Designing a nanobody against a PTS EIIA domain

Our target is a PTS EIIA type-2 domain-containing protein from Lactiplantibacillus.

Target sequence: MKSKIMKLVLWDSVVTTKKALFDQVATLLQENGVIESPKQAIKLWQQREKMGSTMIDQLLAAPHAQGRSIKRNTVVLVHTCKPIQQWDEHDDAQNFIFCCIQKDISKLDADTITRTLKLAISDNSQHAFQQNAKSQIIKTLDF

Starting nanobody, numbered sequentially along the chain: DVQLVESGGGLVQPGGSLRLSCAASESDIRLYDMAWYRQGPGEQRELVAVINIVGRTKYADSVKGRFTISRDNAKNMVYLLMSNLRPEDTAVYYCNRLGHGPWGQGTQVTVSS

Backbone model:
Amino acid sequence: MKSKIMKLVLWDSVVTTKKALFDQVATLLQENGVIESPKQAIKLWQQREKMGSTMIDQLLAAPHAQGRSIKRNTVVLVHTCKPIQQWDEHDDAQNFIFCCIQKDISKLDADTITRTLKLAISDNSQHAFQQNAKSQIIKTLDF
Amino acid sequence: DVQLVESGGGLVQPGGSLRLSCAASESDIRLYDMAWYRQGPGEQRELVAVINIVGRTKYADSVKGRFTISRDNAKNMVYLLMSNLRPEDTAVYYCNRLGHGPWGQGTQVTVSS
């Protein structure tokens, strides 16, 4: 059986701040029926970001949160035109894999998210991100 | 919410090794950063090691090179392999999702000659 995770892409976003990106991604999630309001997702991500860095590789962050307000397990691939400076205390980020996770996620869906994140930090993916190679990244991460 | 049970502690001689285990019984931990903490007698609880959702690790300077955190997502387990143990490693060791409370019972490690 295939995973039922929703996959969305937001490429060449022009936002330059963490807050603006959270707002933009949360709006996209609402538009796709993943959440009822942007405030719900933003609160969960902010709570997670306070617990520690979500950086998983150079210039790559995986903001992630789990909650009852999430209607469907969803992964959003994001690229911003310019790095968002100081995504955390020490690092800039320009590529993002936002994870919105239901409280009762299935093993199949959880494995799919984990596999996607591990593929995103592979050498092949690092080269593709550095080259801003949208089509290659989408193919490699099975978006 | 998440129930985490630590085990594997005990009494060892200096220079010995122990492997601590952390079992999650009620929810899937694979999408959390997981951490080991310790609290020695009369001390505050301190962060010892972290493993993130893609398996990358960070360590406190005091244990770097001697301790190894790992995870087995299929078994819903986190481990701490402790090598070359020293008396100052004596503490109750706790496992948790990074930044979360409340705390479990922990598992006692005593390093004594």
């Amino acid at each position: 059986m295939k995973s039922k995770i929703m996959k969305l892409v937001l490429w060449d976003s022009v936002v330059t701040t963490k807050k603006a990106l959270f707002d933009q991604v949360a709006t996209l999630l609402q538009e796709n029926g993943v959440i009822e309001s942007p405030k719900q997702a933003i609160k969960l991500w902010q709570q997670r970001e306070k617990m520690g860095s979500t950086m998983i590789d150079q210039l790559l962050a995986a903001p992630h949160a789990q909650g009852r307000s999430i209607k469907r397990n969803t992964v959003v691939l994001v690229h911003t035109c310019k790095p968002i400076q100081q995504w955390d205390e020490h690092d800039d980020a320009q590529n993002f894999i936002f994870c919105c996770i239901q409280k009762d996620i299935s093993k199949l869906d959880a494995d799919t998210i984990t596999r996607t994140l591990k593929l995103a930090i592979s050498d092949n993916s690092q080269h593709a991100f550095q080259q801003n190679a949208k089509s290659q990244i989408i193919k490699t991460l099975d978006f | 919410d998440v129930q985490l049970v630590e085990s594997g502690g005990g009494l060892v001689q200096p220079g010995g090794s122990l492997r601590l285990s952390c079992a999650a019984s009620e929810s899937d931990i694979r999408l959390y950063d997981m951490a080991w903490y310790r609290q020695g007698p009369g001390e505050q609880r301190e962060l010892v090691a972290v493993i993130n959702i893609v398996g990358r690790t960070k360590y406190a300077d005091s244990v770097k090179g001697r301790f190894t955190i790992s995870r087995d997502n299929a078994k819903n387990m986190v481990y701490l392999l402790m090598s070359n143990l020293r008396p100052e490693d004596t503490a109750v060791y706790y496992c948790n999702r990074l930044g979360h409370g409340p705390w479990g019972q922990g598992t006692q490690v005593t390093v004594s000659s």

All the structures and binding effects here are computed rather than measured, so they may be mistaken.

1. We begin with two swaps in the binder's CDR1, R30Q and Y32F, and the predicted interaction with the target benefits. Position 30 still rests on target A110, but trades a salt bridge to target D111 for hydrogen bonds to both D111 and T114. Position 32 loses its hydroxyl and packs against target Q66 instead of hydrogen bonding to it. Either swap could be helping. Both enter the parent, the best design so far, from which each round starts.

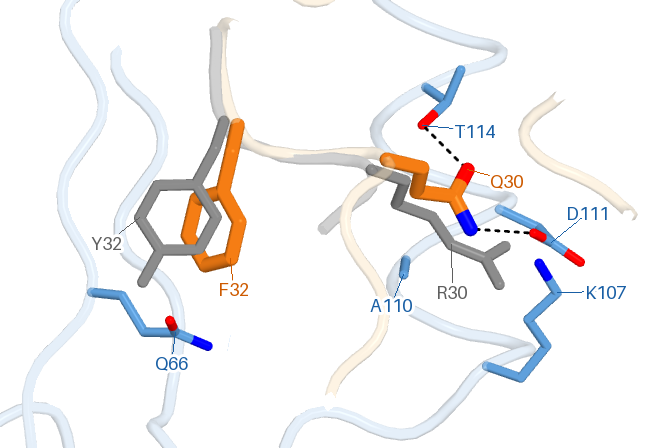
R30Q and Y32F near target Q66, A110, D111 and T114, with old side chains in gray, new ones in orange and target residues in blue. Only one of the repeated predictions is pictured each time, with dashes for its possible hydrogen bonds; the discussion ignores those that don't recur across predictions.

2. The N52L, K58N variant, altered in CDR2, is predicted to bind far less tightly than the parent. Position 52 only grazes the target, around M55, before and after, and position 58 makes no lasting contact. Elsewhere, binder L31 and D33 gain contacts, but binder R56 loses its salt bridge to target D57, so the cost may be indirect. We keep the parent.

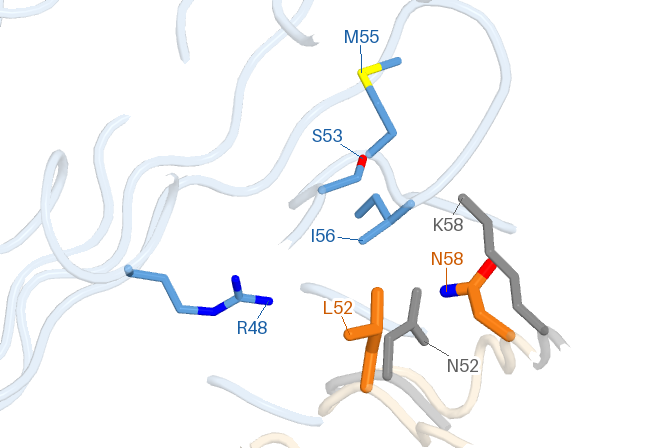
N52L and K58N, shown with target R48, S53, M55 and I56.

3. Here's what R56Y and R97W do to this binder: they sharply lower its predicted affinity. In the parent, R56 pairs with target D57, while R97 in CDR3 brushes target M51. The variant cannot be placed reliably on the target, so we have no new contacts to read. Losing the charge pair is one plausible cause. Neither swap stays.

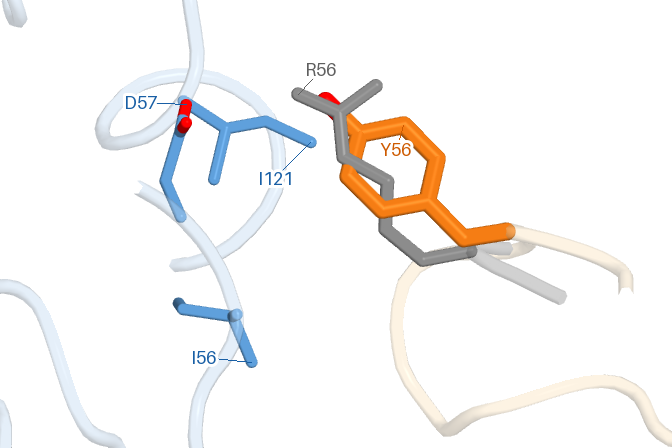
R56Y beside target I56, D57 and I121.

4. With Q30R and R56E, the modelled interaction suffers badly, and we drop both. Again there is no trustworthy binding geometry. Q30R gives up the glutamine that bonds to target D111 and T114, but it only restores the starting residue. Suspicion therefore falls more on R56E, which would put a negative charge beside the negative target D57.

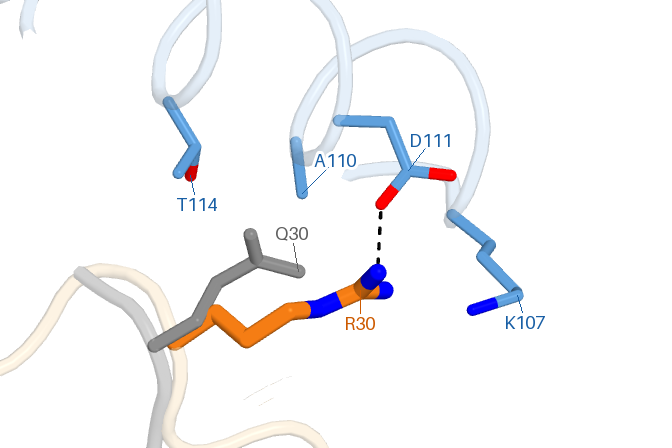
Q30R beside target K107, A110, D111 and T114.

5. The F32D, V54I variant is expected to bind less tightly than the parent, which stands. The F32 ring lies against target Q66, and the short aspartate hardly reaches it. In CDR2, I54 meets the same target residues as valine does: I56, L117 and I121. Lost ring packing seems the likelier cost, even though binder Q30 gains hydrogen bonds.

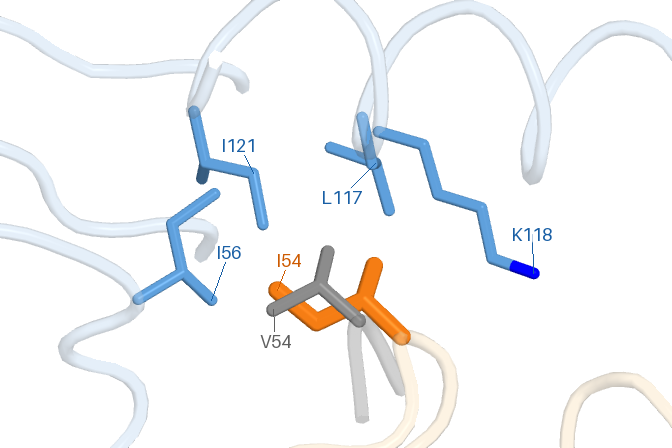
V54I among target I56, L117, K118 and I121.

6. What do D28E and L98V do? They leave predicted affinity about the same. In CDR1, position 28 exchanges a salt bridge with target K107 for packing against K107 and A110. In CDR3, the shorter V98 nearly loses touch with target M51. A gain and a loss may cancel, or both may be minor. The parent is unchanged.

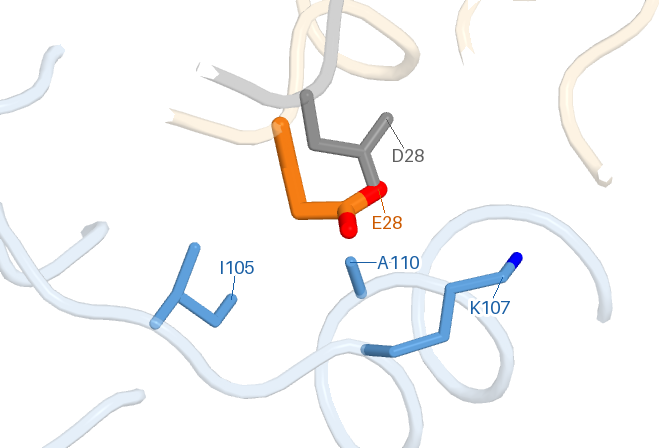
D28E near target I105, K107 and A110.

7. Now D28E comes with G101A, and the computed interaction benefits. E28 again lies against target K107 and A110, and this time binder L98 is intact. Position 101 in CDR3 has no stable target contact as glycine or alanine. Alanine might stiffen the loop, but the contacts don't tell us which swap helps. Both join the parent.

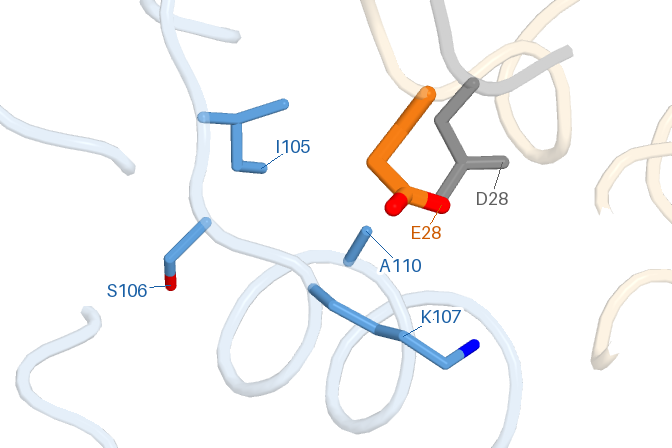
D28E with target I105, S106, K107 and A110.

8. The F32Q, L98A variant is predicted to bind much less tightly than this new parent, and is set aside. Q32 replaces ring packing on target Q66 with a hydrogen bond, A98 scarcely reaches target M51, and binder E28 slips off target A110. A new polar bond apparently cannot make up for that much lost packing.

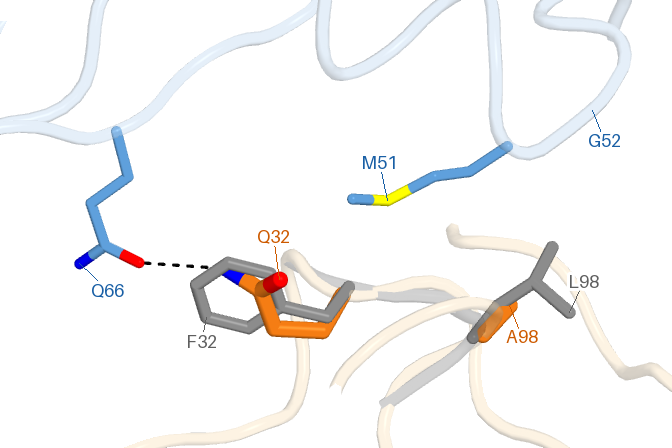
F32Q and L98A near target M51, G52 and Q66.

9. Here's what L31F and I53V do: they lower modelled affinity a great deal. F31 keeps leucine's contacts with target I101, A110 and I113 and adds a backbone hydrogen bond to target H64, while the smaller V53 loses its close fit against target H64 and L117. Some contacts appear elsewhere, but binder E28 leaves target K107 and A110, and binder F32 shifts from target Q66 to M51. We keep neither swap.

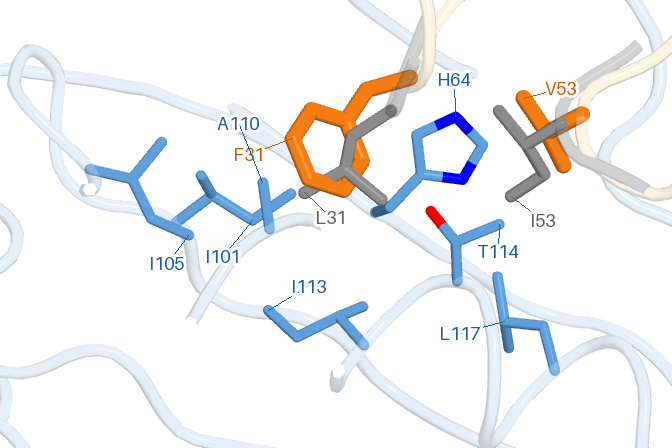
L31F and I53V among target H64, I101, A110, I113 and L117.

10. With E28T and Q30M, the predicted interaction suffers heavily, so the parent stays. T28 only skims target I105 and A110, in place of glutamate's packing on K107 and A110. M30 still lies on target A110, but without an amide it loses the hydrogen bonds to target D111 and T114. That polar patch of helix probably needs a polar partner.

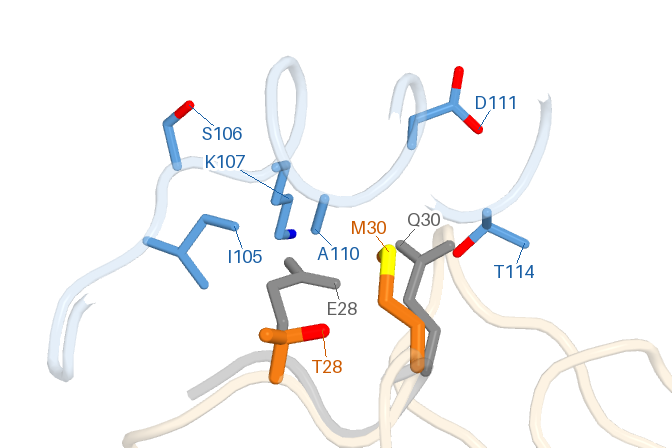
E28T and Q30M near target K107, A110, D111 and T114.

11. The L31F, H100F variant is computed to bind far less tightly than the parent, and is discarded. In CDR3, F100 sits against target M51 just as histidine does. F31 makes the contacts we saw in round 9, and once more binder E28 loses target K107 and A110, and binder F32 loses target Q66. The repetition suggests that a bulky ring at 31 displaces its CDR1 neighbours, although L31F is never tested alone.

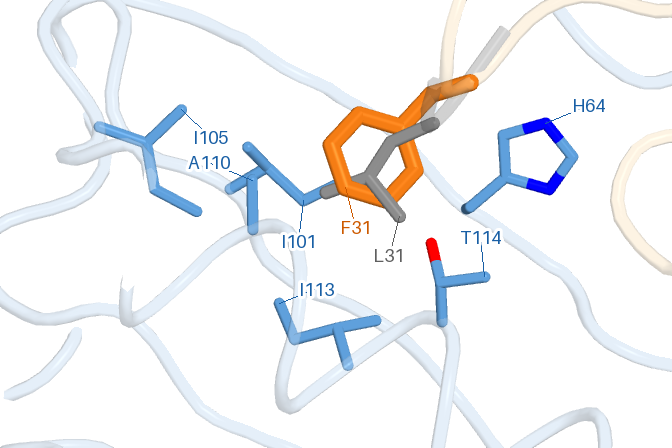
L31F among target H64, I101, A110 and I113.

12. What about I53L and V54Y? They cut predicted affinity steeply, and neither is carried forward. In the parent, I53 fits against target H64 and L117, and V54 against target I56, L117 and I121. The variant has no dependable bound arrangement, so we can only guess that tyrosine is too large for this hydrophobic patch, or that leucine has an awkward shape for it.

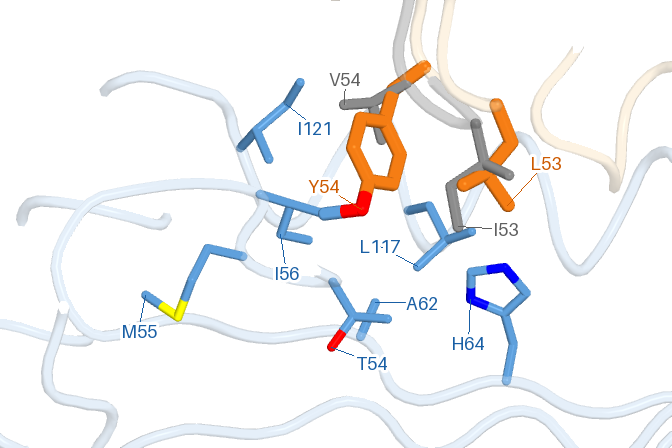
I53L and V54Y near target I56, H64, L117 and I121.

13. With D33L and L98F, the modelled interaction suffers greatly, and we keep the parent. D33 in CDR1 forms a salt bridge with target R48, which uncharged leucine merely brushes. F98 preserves the contact with target M51. Other CDR1 contacts rearrange, and binder I53 comes off target H64. The missing charge pair is the most direct suspect.

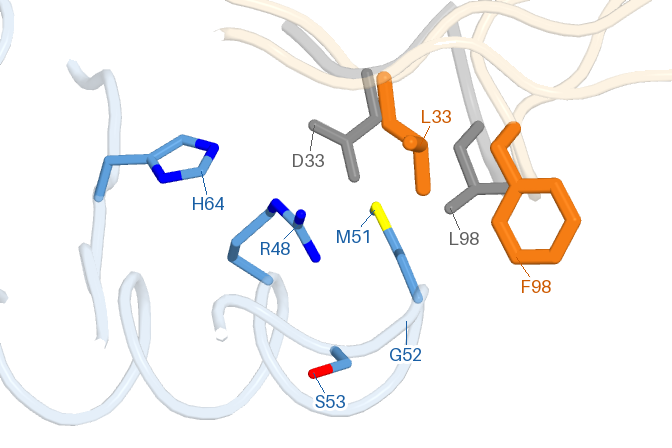
D33L and L98F near target R48, M51 and H64.

14. The D33N, I53L variant is expected to bind far less tightly than the parent, and goes no further. L53 retains the contacts with target H64 and L117. N33, close to aspartate in size but neutral, loses the salt bridge to target R48, and binder E28 also loses its packing. Taken with round 13, this points to a need for negative charge at 33.

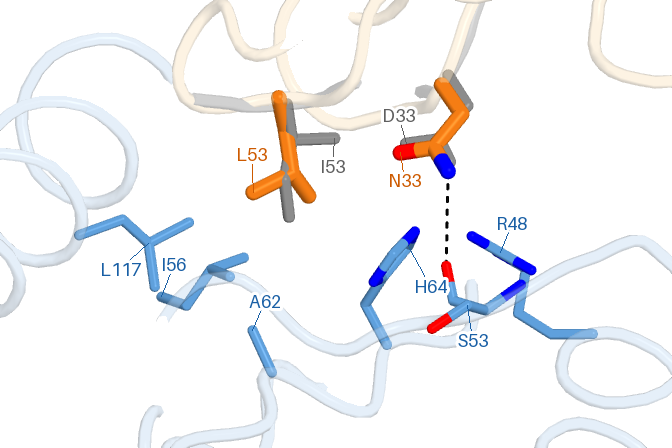
D33N and I53L near target R48, S53, H64 and L117.

15. Here's what V54S and R56K do: they greatly reduce predicted affinity, so both are dropped. K56 keeps arginine's salt bridge to target D57 and its hydrogen bond to the backbone of target I56, and also touches target I121. The small, polar S54 still meets target I56 and I121 but loses L117. Poorer hydrophobic cover may explain the drop, though we cannot clear the lysine.

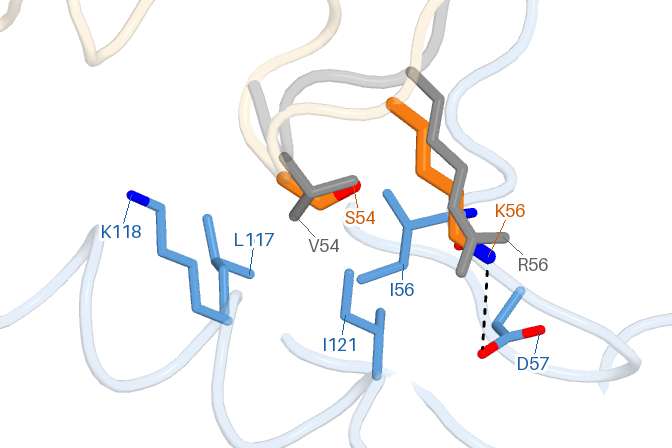
V54S and R56K beside target I56, D57, L117 and I121.

16. With I53V and H100G, the computed interaction suffers, and the parent remains. V53 holds on to target L117 but no longer reaches H64, and G100 has no side chain to lay on target M51. Binder E28 also loses target A110. Both swaps remove contact surface, so each may carry part of the cost.

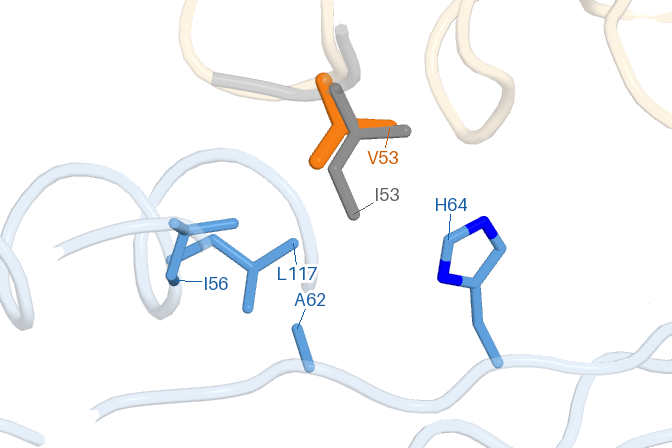
I53V among target I56, A62, H64 and L117.

17. The E28N, G55D variant is predicted to bind more tightly than the parent, and we keep both swaps. N28 gives up packing on target K107 and A110 and only grazes target Q66, K103 and I105, while binder Q30 gains hydrogen bonds to target K107 and the A110 backbone. In CDR2, where glycine makes no lasting contact, D55 forms a salt bridge with target K118. That charge pair is an appealing explanation, but the CDR1 changes may contribute too.

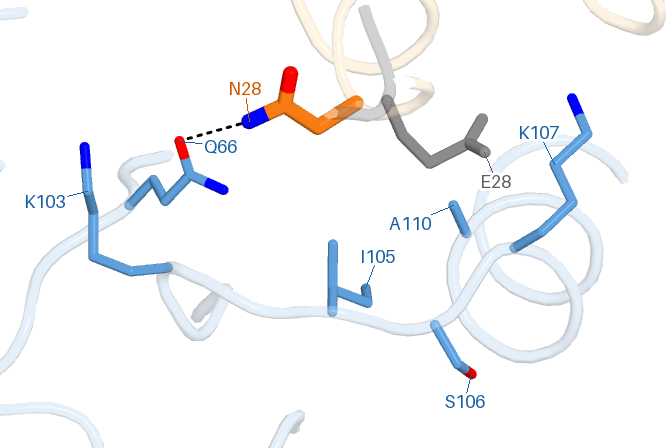
E28N near target Q66, K103, I105, K107 and A110.

Round 17 gives the best design overall, predicted to bind far better than the start and with a confidently modelled interface. It carries D28N, R30Q, Y32F, G55D and G101A.

Final sequence: DVQLVESGGGLVQPGGSLRLSCAASESNIQLFDMAWYRQGPGEQRELVAVINIVDRTKYADSVKGRFTISRDNAKNMVYLLMSNLRPEDTAVYYCNRLGHAPWGQGTQVTVSS

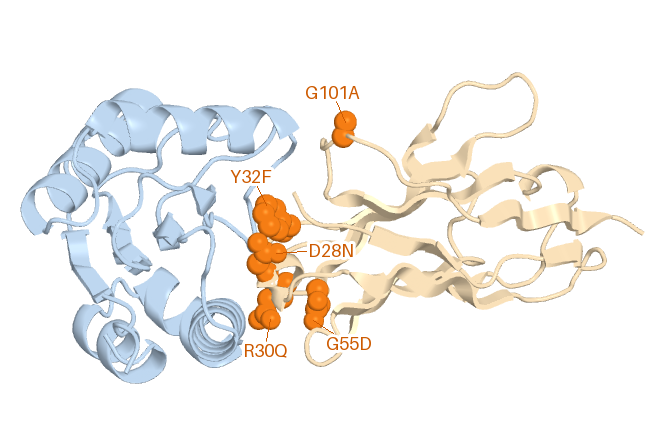
The whole final complex, with the target in pale blue, the binder in pale orange and the side chains that differ from the start as orange spheres.

So what does this target want from a binder? The swaps all come in pairs, so preferences at single positions are inferences. The predictions favor a centre of moderately sized aliphatic side chains: binder L31 on target I101, A110 and I113, binder I53 on target H64 and L117, and binder V54 on target I56, L117 and I121. Around it they favor complementary charges, with binder D33, D55 and R56 facing target R48, K118 and D57 respectively.

They also favor glutamine at binder position 30, bonding to target K107, D111, T114 and the A110 backbone. Binder H100 covers target M51, and binder N73, in the framework, adds a backbone hydrogen bond to target K107. Binder F32 and L98 seem worth keeping, though neither is among the main final contacts.

The predictions argue against removing the charges at binder positions 33 and 56, putting aromatic rings at 31 or 54, and trimming the side chains at 53, 54 or 100. Above all, they favor adding polar partners at the edges while leaving the hydrophobic fit intact.